# Mutating an antibody Fv against profilin

The surface this antibody Fv covers on profilin, an actin-binding protein, combines strands and loops from early in the sequence with a helix near the C-terminus. It offers hydrophobic side chains, several lysines and stretches of accessible backbone. Every structure and binding outcome here is computed, not measured.

Target: MADGTCQDVAIVGYKDSPSIWAAVPGKTFANITPAEVGVLVGKDRSSFFVNGLTLGGQKCSVIRDSLLQDGEFCMDLPPTFNVTVTKTDKTLVLLMGKEGVHGDLINKKYYEMASHLRRSQY

Starting Fv: VH: QVQLQQSGPEVVKPGASVKMSCKASGYTSTFPFDHWVRQKPGQGLDWIGYIFEFVDLDDYDEKFKGKATLTSDTSTSTAYMELSSLRSEDTAVYYCARQEFIIQKPSSMSYWGQGTLVTVSS VL: DIVMTQSPDSLAVSLGERVTMNCKSSQSLYLNIIGRNLLAWYQQKPGQSPKLLIYWHDTLASGVPDRFSGSGSGTDFTLTISSVQAEDVAVYYCQQERYGATFGGGTKLEIK

Folding the sequences together gives this model.
Amino acid sequence: MADGTCQDVAIVGYKDSPSIWAAVPGKTFANITPAEVGVLVGKDRSSFFVNGLTLGGQKCSVIRDSLLQDGEFCMDLPPTFNVTVTKTDKTLVLLMGKEGVHGDLINKKYYEMASHLRRSQY
Amino acid sequence: QVQLQQSGPEVVKPGASVKMSCKASGYTSTFPFDHWVRQKPGQGLDWIGYIFEFVDLDDYDEKFKGKATLTSDTSTSTAYMELSSLRSEDTAVYYCARQEFIIQKPSSMSYWGQGTLVTVSS
Amino acid sequence: DIVMTQSPDSLAVSLGERVTMNCKSSQSLYLNIIGRNLLAWYQQKPGQSPKLLIYWHDTLASGVPDRFSGSGSGTDFTLTISSVQAEDVAVYYCQQERYGATFGGGTKLEIK
């Protein structure tokens, strides 16, 4: 990738009444719904491995769920975009990589962003 | 409270490149988007693109792809724009503007630099 | 890409008059999860940088006088100045924020 790792980012509040705290207008995550957030943080941790889930109405295939254990969740959004979700005390941070970007690079960018959020107590 | 200070005016020949800067001060911001906007003499505002360096997220208006390159240095709170292959029609004032990423605060371009005049002449 | 069209190109009014100016987008700017239209208005006085007046189509930015108001929905938006003052001489730009950050062509306001 010449000049970038991610193509979309959002910060979503997941407590009580899910809401978008920050999103890139015109991109997929700006269309995330409260119901979609509910699936991500819900008690049912198995149905989405079979049925997938949606983000901003876009179908995703779940790869790995450690959201409630260590705050990490990983999925694919067709055709080839990796999406990571990381949980902070008050938020979910969602990142979508550009085509061909490995999850390792996305996780590194998440770490920088999450550190900044935690210093600001989000 | 955020103040954006842009670099001084530039006079260059056709075919040259310029790199201008926009330094932010006087604030606490979690995740700013740094936008760049062109205004040709006597004309309106023309969005160039933005950069969000924390996750290497950028986006450009189609007509500026290949013309403008946006970078930033978070350690100095400075955003940069490089314009290449300048022509006389690129003579304009170039503004930087800052948009806060967190939607629960105003998300529009709330803070503007003073503009950098670029003059392209033989 | 989205097209933003402002009208009129210019207008001249007397001090104290009510002014309206229009902005139309080629696509809806309404974003369901926020429940808002992602449309902003900016004021640019001669020789100055733009200044944010209104965001989310109808919400006044901090420090903006309440004689300014925004209205509309979807694709059609209006900026209103209820009683024009001398310091309101400027060009006014609308901007959509749903699909990038496209500005309208501007409406120039002058005092007769």

Numbering runs sequentially along each chain, and binder residues are labelled heavy or light. Each round mutates the running best, and a mutation carries forward only if it improves on that design.

## Round 1: heavy Leu57→Lys

The heavy Leu57→Lys mutant is predicted to bind profilin less avidly than the running best, here the starting Fv. A charge replaces a hydrophobic CDR-H2 side chain, but neither design docks reliably enough to show why that hurts.

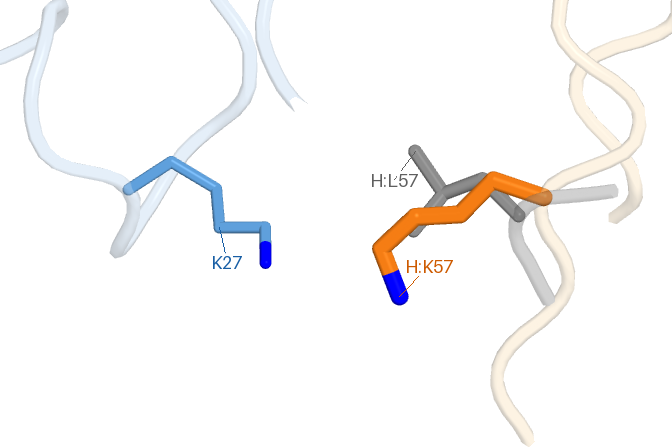
Heavy Leu57→Lys near target Lys27, with the old binder laid onto the new pose, the old side chain gray, the new one orange and the target blue. Only one of the repeated predictions is pictured each time, with dashes for its possible hydrogen bonds; the text goes by what most predictions agree on, which may be fewer bonds.

## Round 2: heavy Val55→Glu

Owing to heavy Val55→Glu, the complex is expected to weaken. A carboxylate is costly to bury and may not suit this CDR-H2 position, though both binding modes are uncertain.

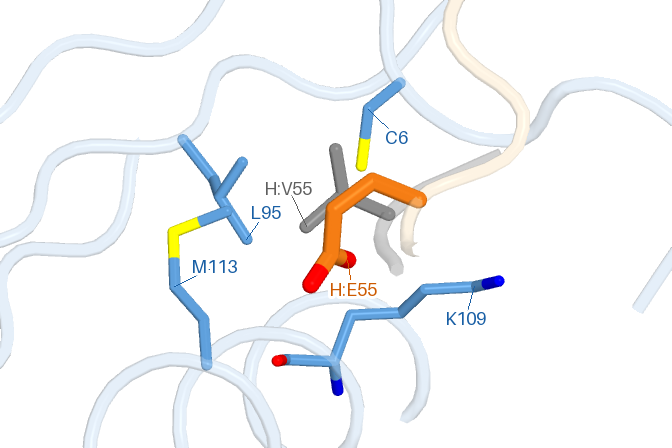
Heavy Val55→Glu with target Cys6, Leu95, Lys109 and Met113.

## Round 3: heavy Val55→Trp

The predicted outcome of heavy Val55→Trp for target engagement is a loss. Tryptophan is hydrophobic but far bulkier than valine. Without a dependable placement, crowding is only a guess.

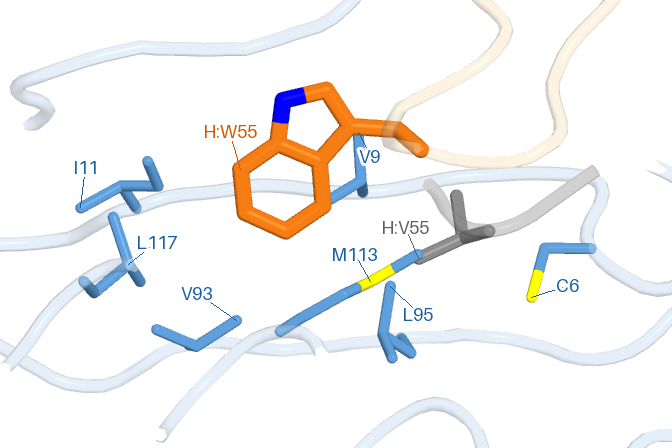
Heavy Val55→Trp with target Cys6, Val9, Leu95 and Met113.

## Round 4: heavy Phe31→Tyr

The heavy Phe31→Tyr variant is predicted to bind about as well as the running best. Adding a hydroxyl to this CDR-H1 ring leaves the docking unsettled, and phenylalanine stays.

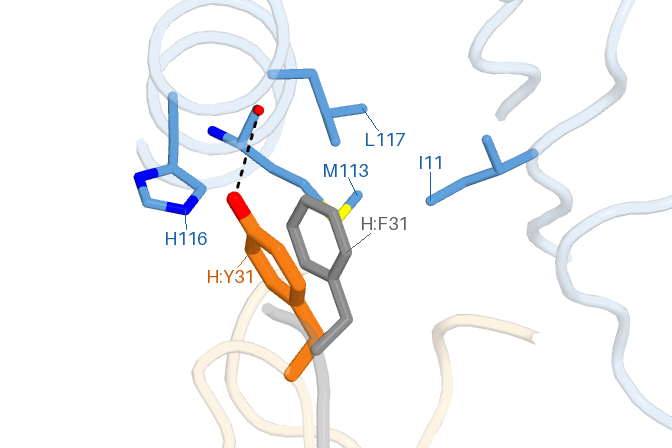
Heavy Phe31→Tyr with target Ile11, Met113, His116 and Leu117.

## Round 5: heavy Leu57→Phe

The heavy Leu57→Phe mutant is expected to bind much as the running best does. Alongside the lysine result, this suggests the position tolerates a ring better than a positive charge, although its contacts remain unclear.

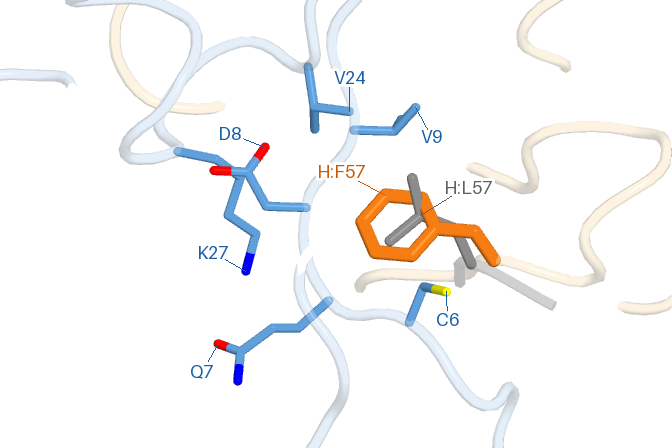
Heavy Leu57→Phe with target Gln7, Val9, Val24 and Lys27.

## Round 6: heavy Phe101→Val

With heavy Phe101→Val, the modelled complex is about as strong as before. This CDR-H3 position loses its ring, but the geometry is too uncertain to explain the tolerance. The starting Fv remains the running best.

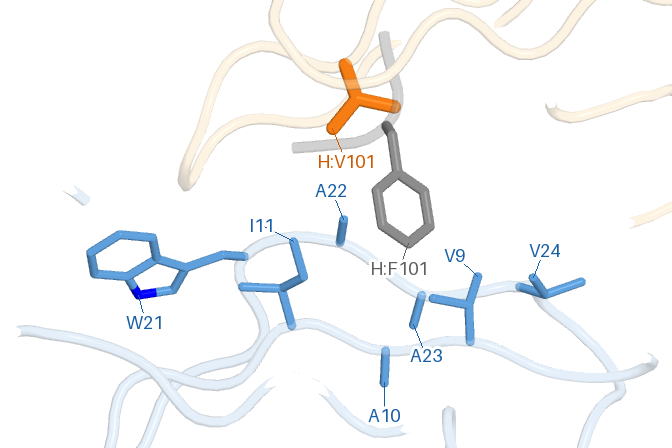
Heavy Phe101→Val with target Val9, Ile11, Ala22 and Ala23.

## Round 7: light Ile34→Phe

For target engagement, the computed outcome of light Ile34→Phe is an improvement. The Fv now settles into a credible orientation, with the new CDR-L1 ring against target Ile20 and Ala23. A broad aromatic face may cover this nonpolar patch better than isoleucine. This becomes the running best.

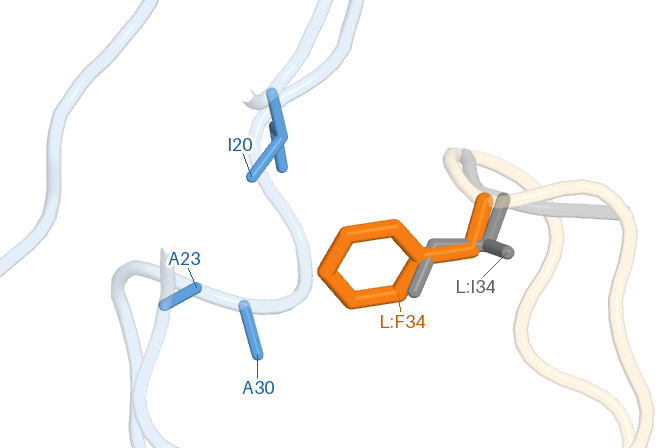
Light Ile34→Phe with target Ile20, Ala23 and Ala30.

## Round 8: heavy Phe54→Leu

The heavy Phe54→Leu variant is predicted to bind about as tightly as the running best. Phenylalanine in CDR-H2 rests on target His116, while leucine also reaches target Met113.

Elsewhere, heavy Val55 meets target Met113, heavy Leu57 meets target Val9, and heavy Asp59 forms a salt bridge with target Lys27. Heavy Ile103, however, loses its backbone hydrogen bond with target Trp21. These changes may cancel, and phenylalanine stays.

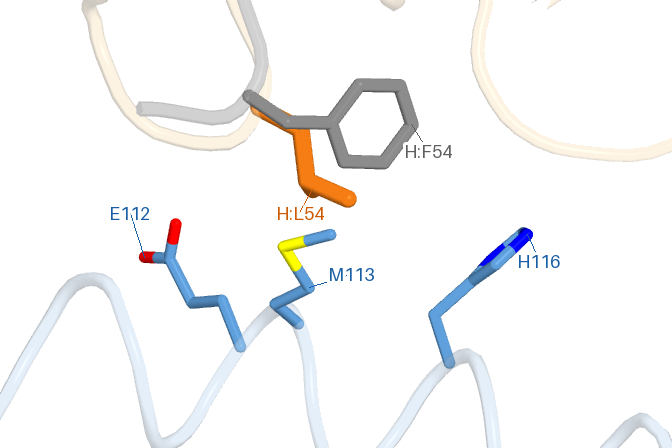
Heavy Phe54→Leu with target Glu112, Met113 and His116.

## Round 9: heavy Leu57→Ile

The heavy Leu57→Ile mutant is expected to bind less avidly than the running best. Leucine lies against target Gln7, whereas the mutant cannot be placed reliably. Since phenylalanine is tolerated in the starting Fv, isoleucine's branch next to the backbone is a likelier problem than size.

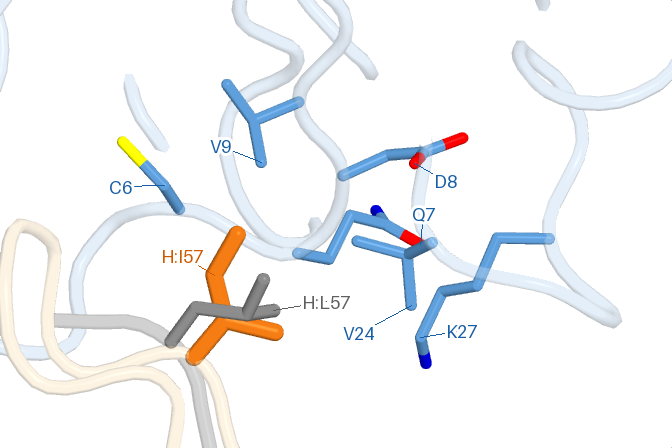
Heavy Leu57→Ile with target Gln7, Val9, Val24 and Lys27.

## Round 10: light Phe34→Met

Owing to light Phe34→Met, the complex is predicted to weaken. With the ring on target Ile20 and Ala23 removed, the orientation becomes uncertain again. Methionine and isoleucine both fall short, suggesting that shape matters beyond hydrophobicity.

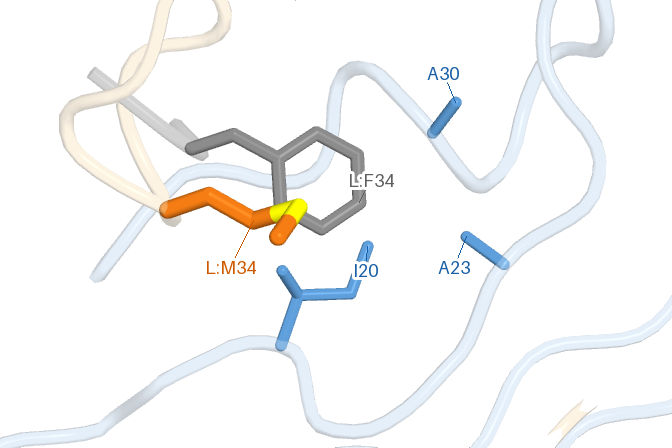
Light Phe34→Met with target Ile20, Ala23 and Ala30.

## Round 11: heavy Val55→Trp

The predicted outcome of heavy Val55→Trp, now alongside light Phe34, is a large loss of engagement. Valine nestles against target Cys6 and Leu95 and shares a backbone hydrogen bond with that cysteine. The mutant has no dependable docking, plausibly because an indole cannot fit while the backbones stay paired.

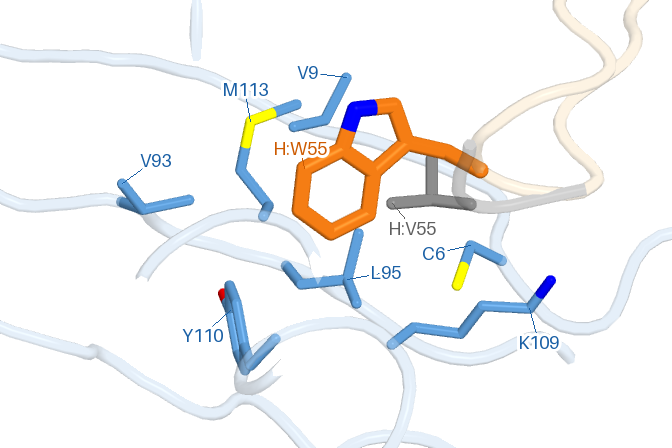
Heavy Val55→Trp with target Cys6, Leu95, Lys109 and Met113.

## Round 12: light Ile33→Asn

The light Ile33→Asn variant is predicted to bind far more tightly than the running best. Isoleucine in CDR-L1 simply leans on target Ile20. Asparagine keeps that contact, touches target Asn31 and hydrogen-bonds to the backbone of target Ala30 and Ile32, which a hydrocarbon side chain cannot do.

Heavy Val55 also gains contact with target Met113, and heavy Asp59 pairs with target Lys27. Both gains appear in round 8 without net benefit, so the amide's hydrogen bonds are the likelier explanation. The mutation carries forward.

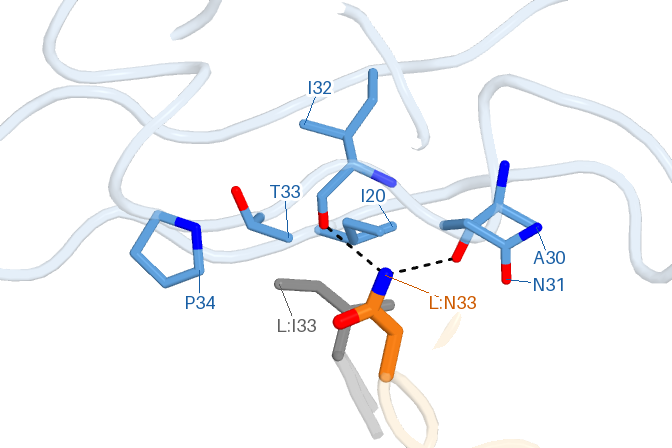
Light Ile33→Asn with target Ile20, Ala30, Asn31 and Ile32.

## Round 13: light Leu38→Gln

The light Leu38→Gln mutant is expected to bind less avidly than the running best. Both CDR-L1 side chains touch target Pro25, but a polar amide probably suits that nonpolar ring less well. Light Phe34 also trades target Pro25 for Ile20, and heavy Thr30 loses its backbone hydrogen bond to target His116.

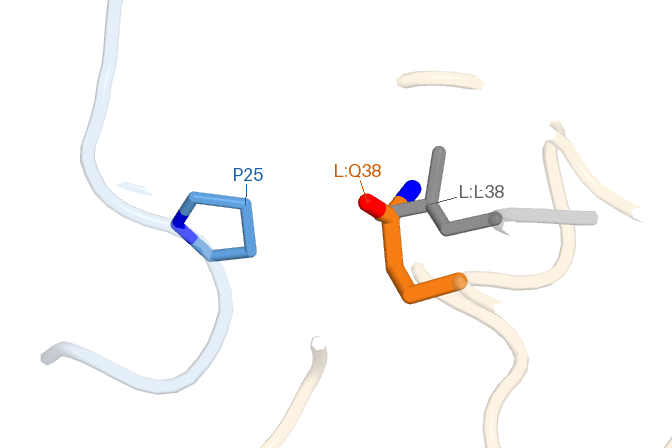
Light Leu38→Gln with target Pro25.

## Round 14: heavy Val55→Leu

With heavy Val55→Leu, the modelled complex weakens sharply. Leucine retains valine's contacts with target Cys6, Leu95, Lys109 and Met113, adding target Val9 and a backbone hydrogen bond to target Thr5.

The losses lie elsewhere: heavy Thr30 no longer bonds to target His116, heavy Asp56 stops resting on target Thr5, and light Leu31 leaves target Pro25. The longer side chain may shift the whole Fv, outweighing its local gains.

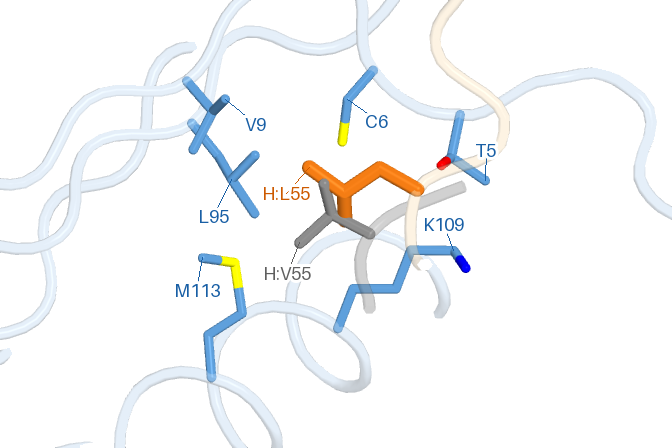
Heavy Val55→Leu with target Thr5, Cys6, Val9, Leu95 and Met113.

## Round 15: heavy Asp58→Gln

The computed outcome of heavy Asp58→Gln for engagement is essentially no change. The CDR-H2 aspartate forms a salt bridge with target Lys98, whereas glutamine only grazes that lysine and target Ala2, Asp3 and Gly4. Heavy Asp56 also loses its bridge to target Lys109, so these charge pairs seem to offer little net benefit. The running best is unchanged.

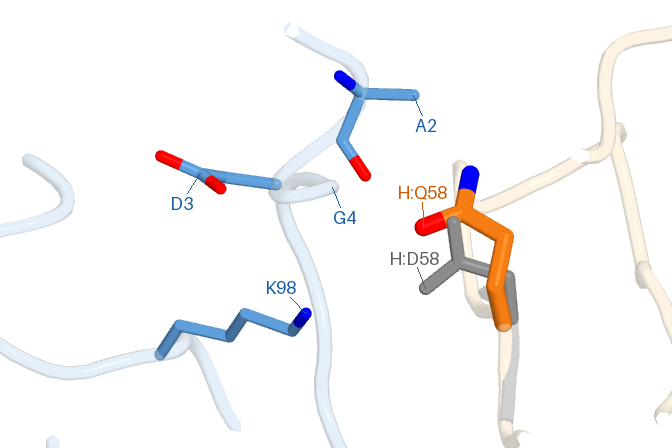
Heavy Asp58→Gln with target Ala2, Asp3, Gly4 and Lys98.

## Round 16: heavy Asp58→Ile

The heavy Asp58→Ile variant is predicted to bind more tightly than the running best. The same salt bridges disappear, but isoleucine settles against target Gly4, where the absent side chain allows a close approach. Heavy Val55 gains target Val9, and heavy Asp56 hydrogen-bonds to the backbone of target Thr5. Because glutamine removes the charge without helping, closer fit probably explains the gain. The mutation is kept.

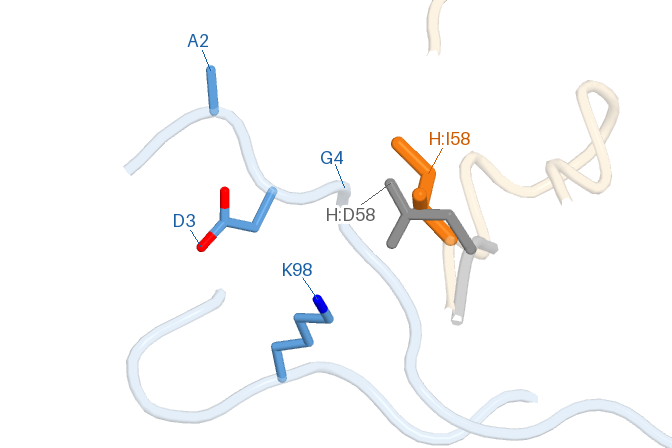
Heavy Asp58→Ile with target Ala2, Asp3, Gly4 and Lys98.

## Light Ile34→Phe + light Ile33→Asn + heavy Asp58→Ile

The overall best design carries these three mutations. It is predicted to bind far better than the starting Fv, with moderate confidence in its modelled interface.

Final Fv: VH: QVQLQQSGPEVVKPGASVKMSCKASGYTSTFPFDHWVRQKPGQGLDWIGYIFEFVDLIDYDEKFKGKATLTSDTSTSTAYMELSSLRSEDTAVYYCARQEFIIQKPSSMSYWGQGTLVTVSS VL: DIVMTQSPDSLAVSLGERVTMNCKSSQSLYLNNFGRNLLAWYQQKPGQSPKLLIYWHDTLASGVPDRFSGSGSGTDFTLTISSVQAEDVAVYYCQQERYGATFGGGTKLEIK

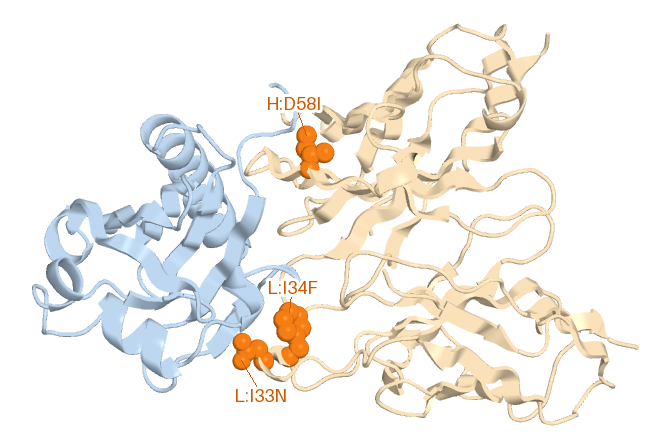
The whole final complex, with profilin pale blue, the Fv pale orange and the side chains that differ from the start as orange spheres.

## What profilin wants from a binder

In CDR-L1, the predictions favor an amide at light 33 to bond with target backbone, an aromatic ring at light 34 over target Ala23 and Pro25, and nonpolar leucine at light 38.

In CDR-H2, they favor compact valine at heavy 55, leucine at heavy 57 and isoleucine at heavy 58. Heavy Asp56 pairs with the backbone of target Thr5 and Cys6, while heavy Asp59 meets target Lys27. Heavy Phe31, Phe52 and Phe101 cover the hydrophobic patch around target Val9, Ile11 and Met113, although no round shows that these rings are essential.

The predictions argue against extra bulk or negative charge at heavy 55, lysine or isoleucine at heavy 57, methionine or isoleucine at light 34, and glutamine at light 38. Overall, they favor close fit and hydrogen bonds to profilin's backbone over preserving every salt bridge.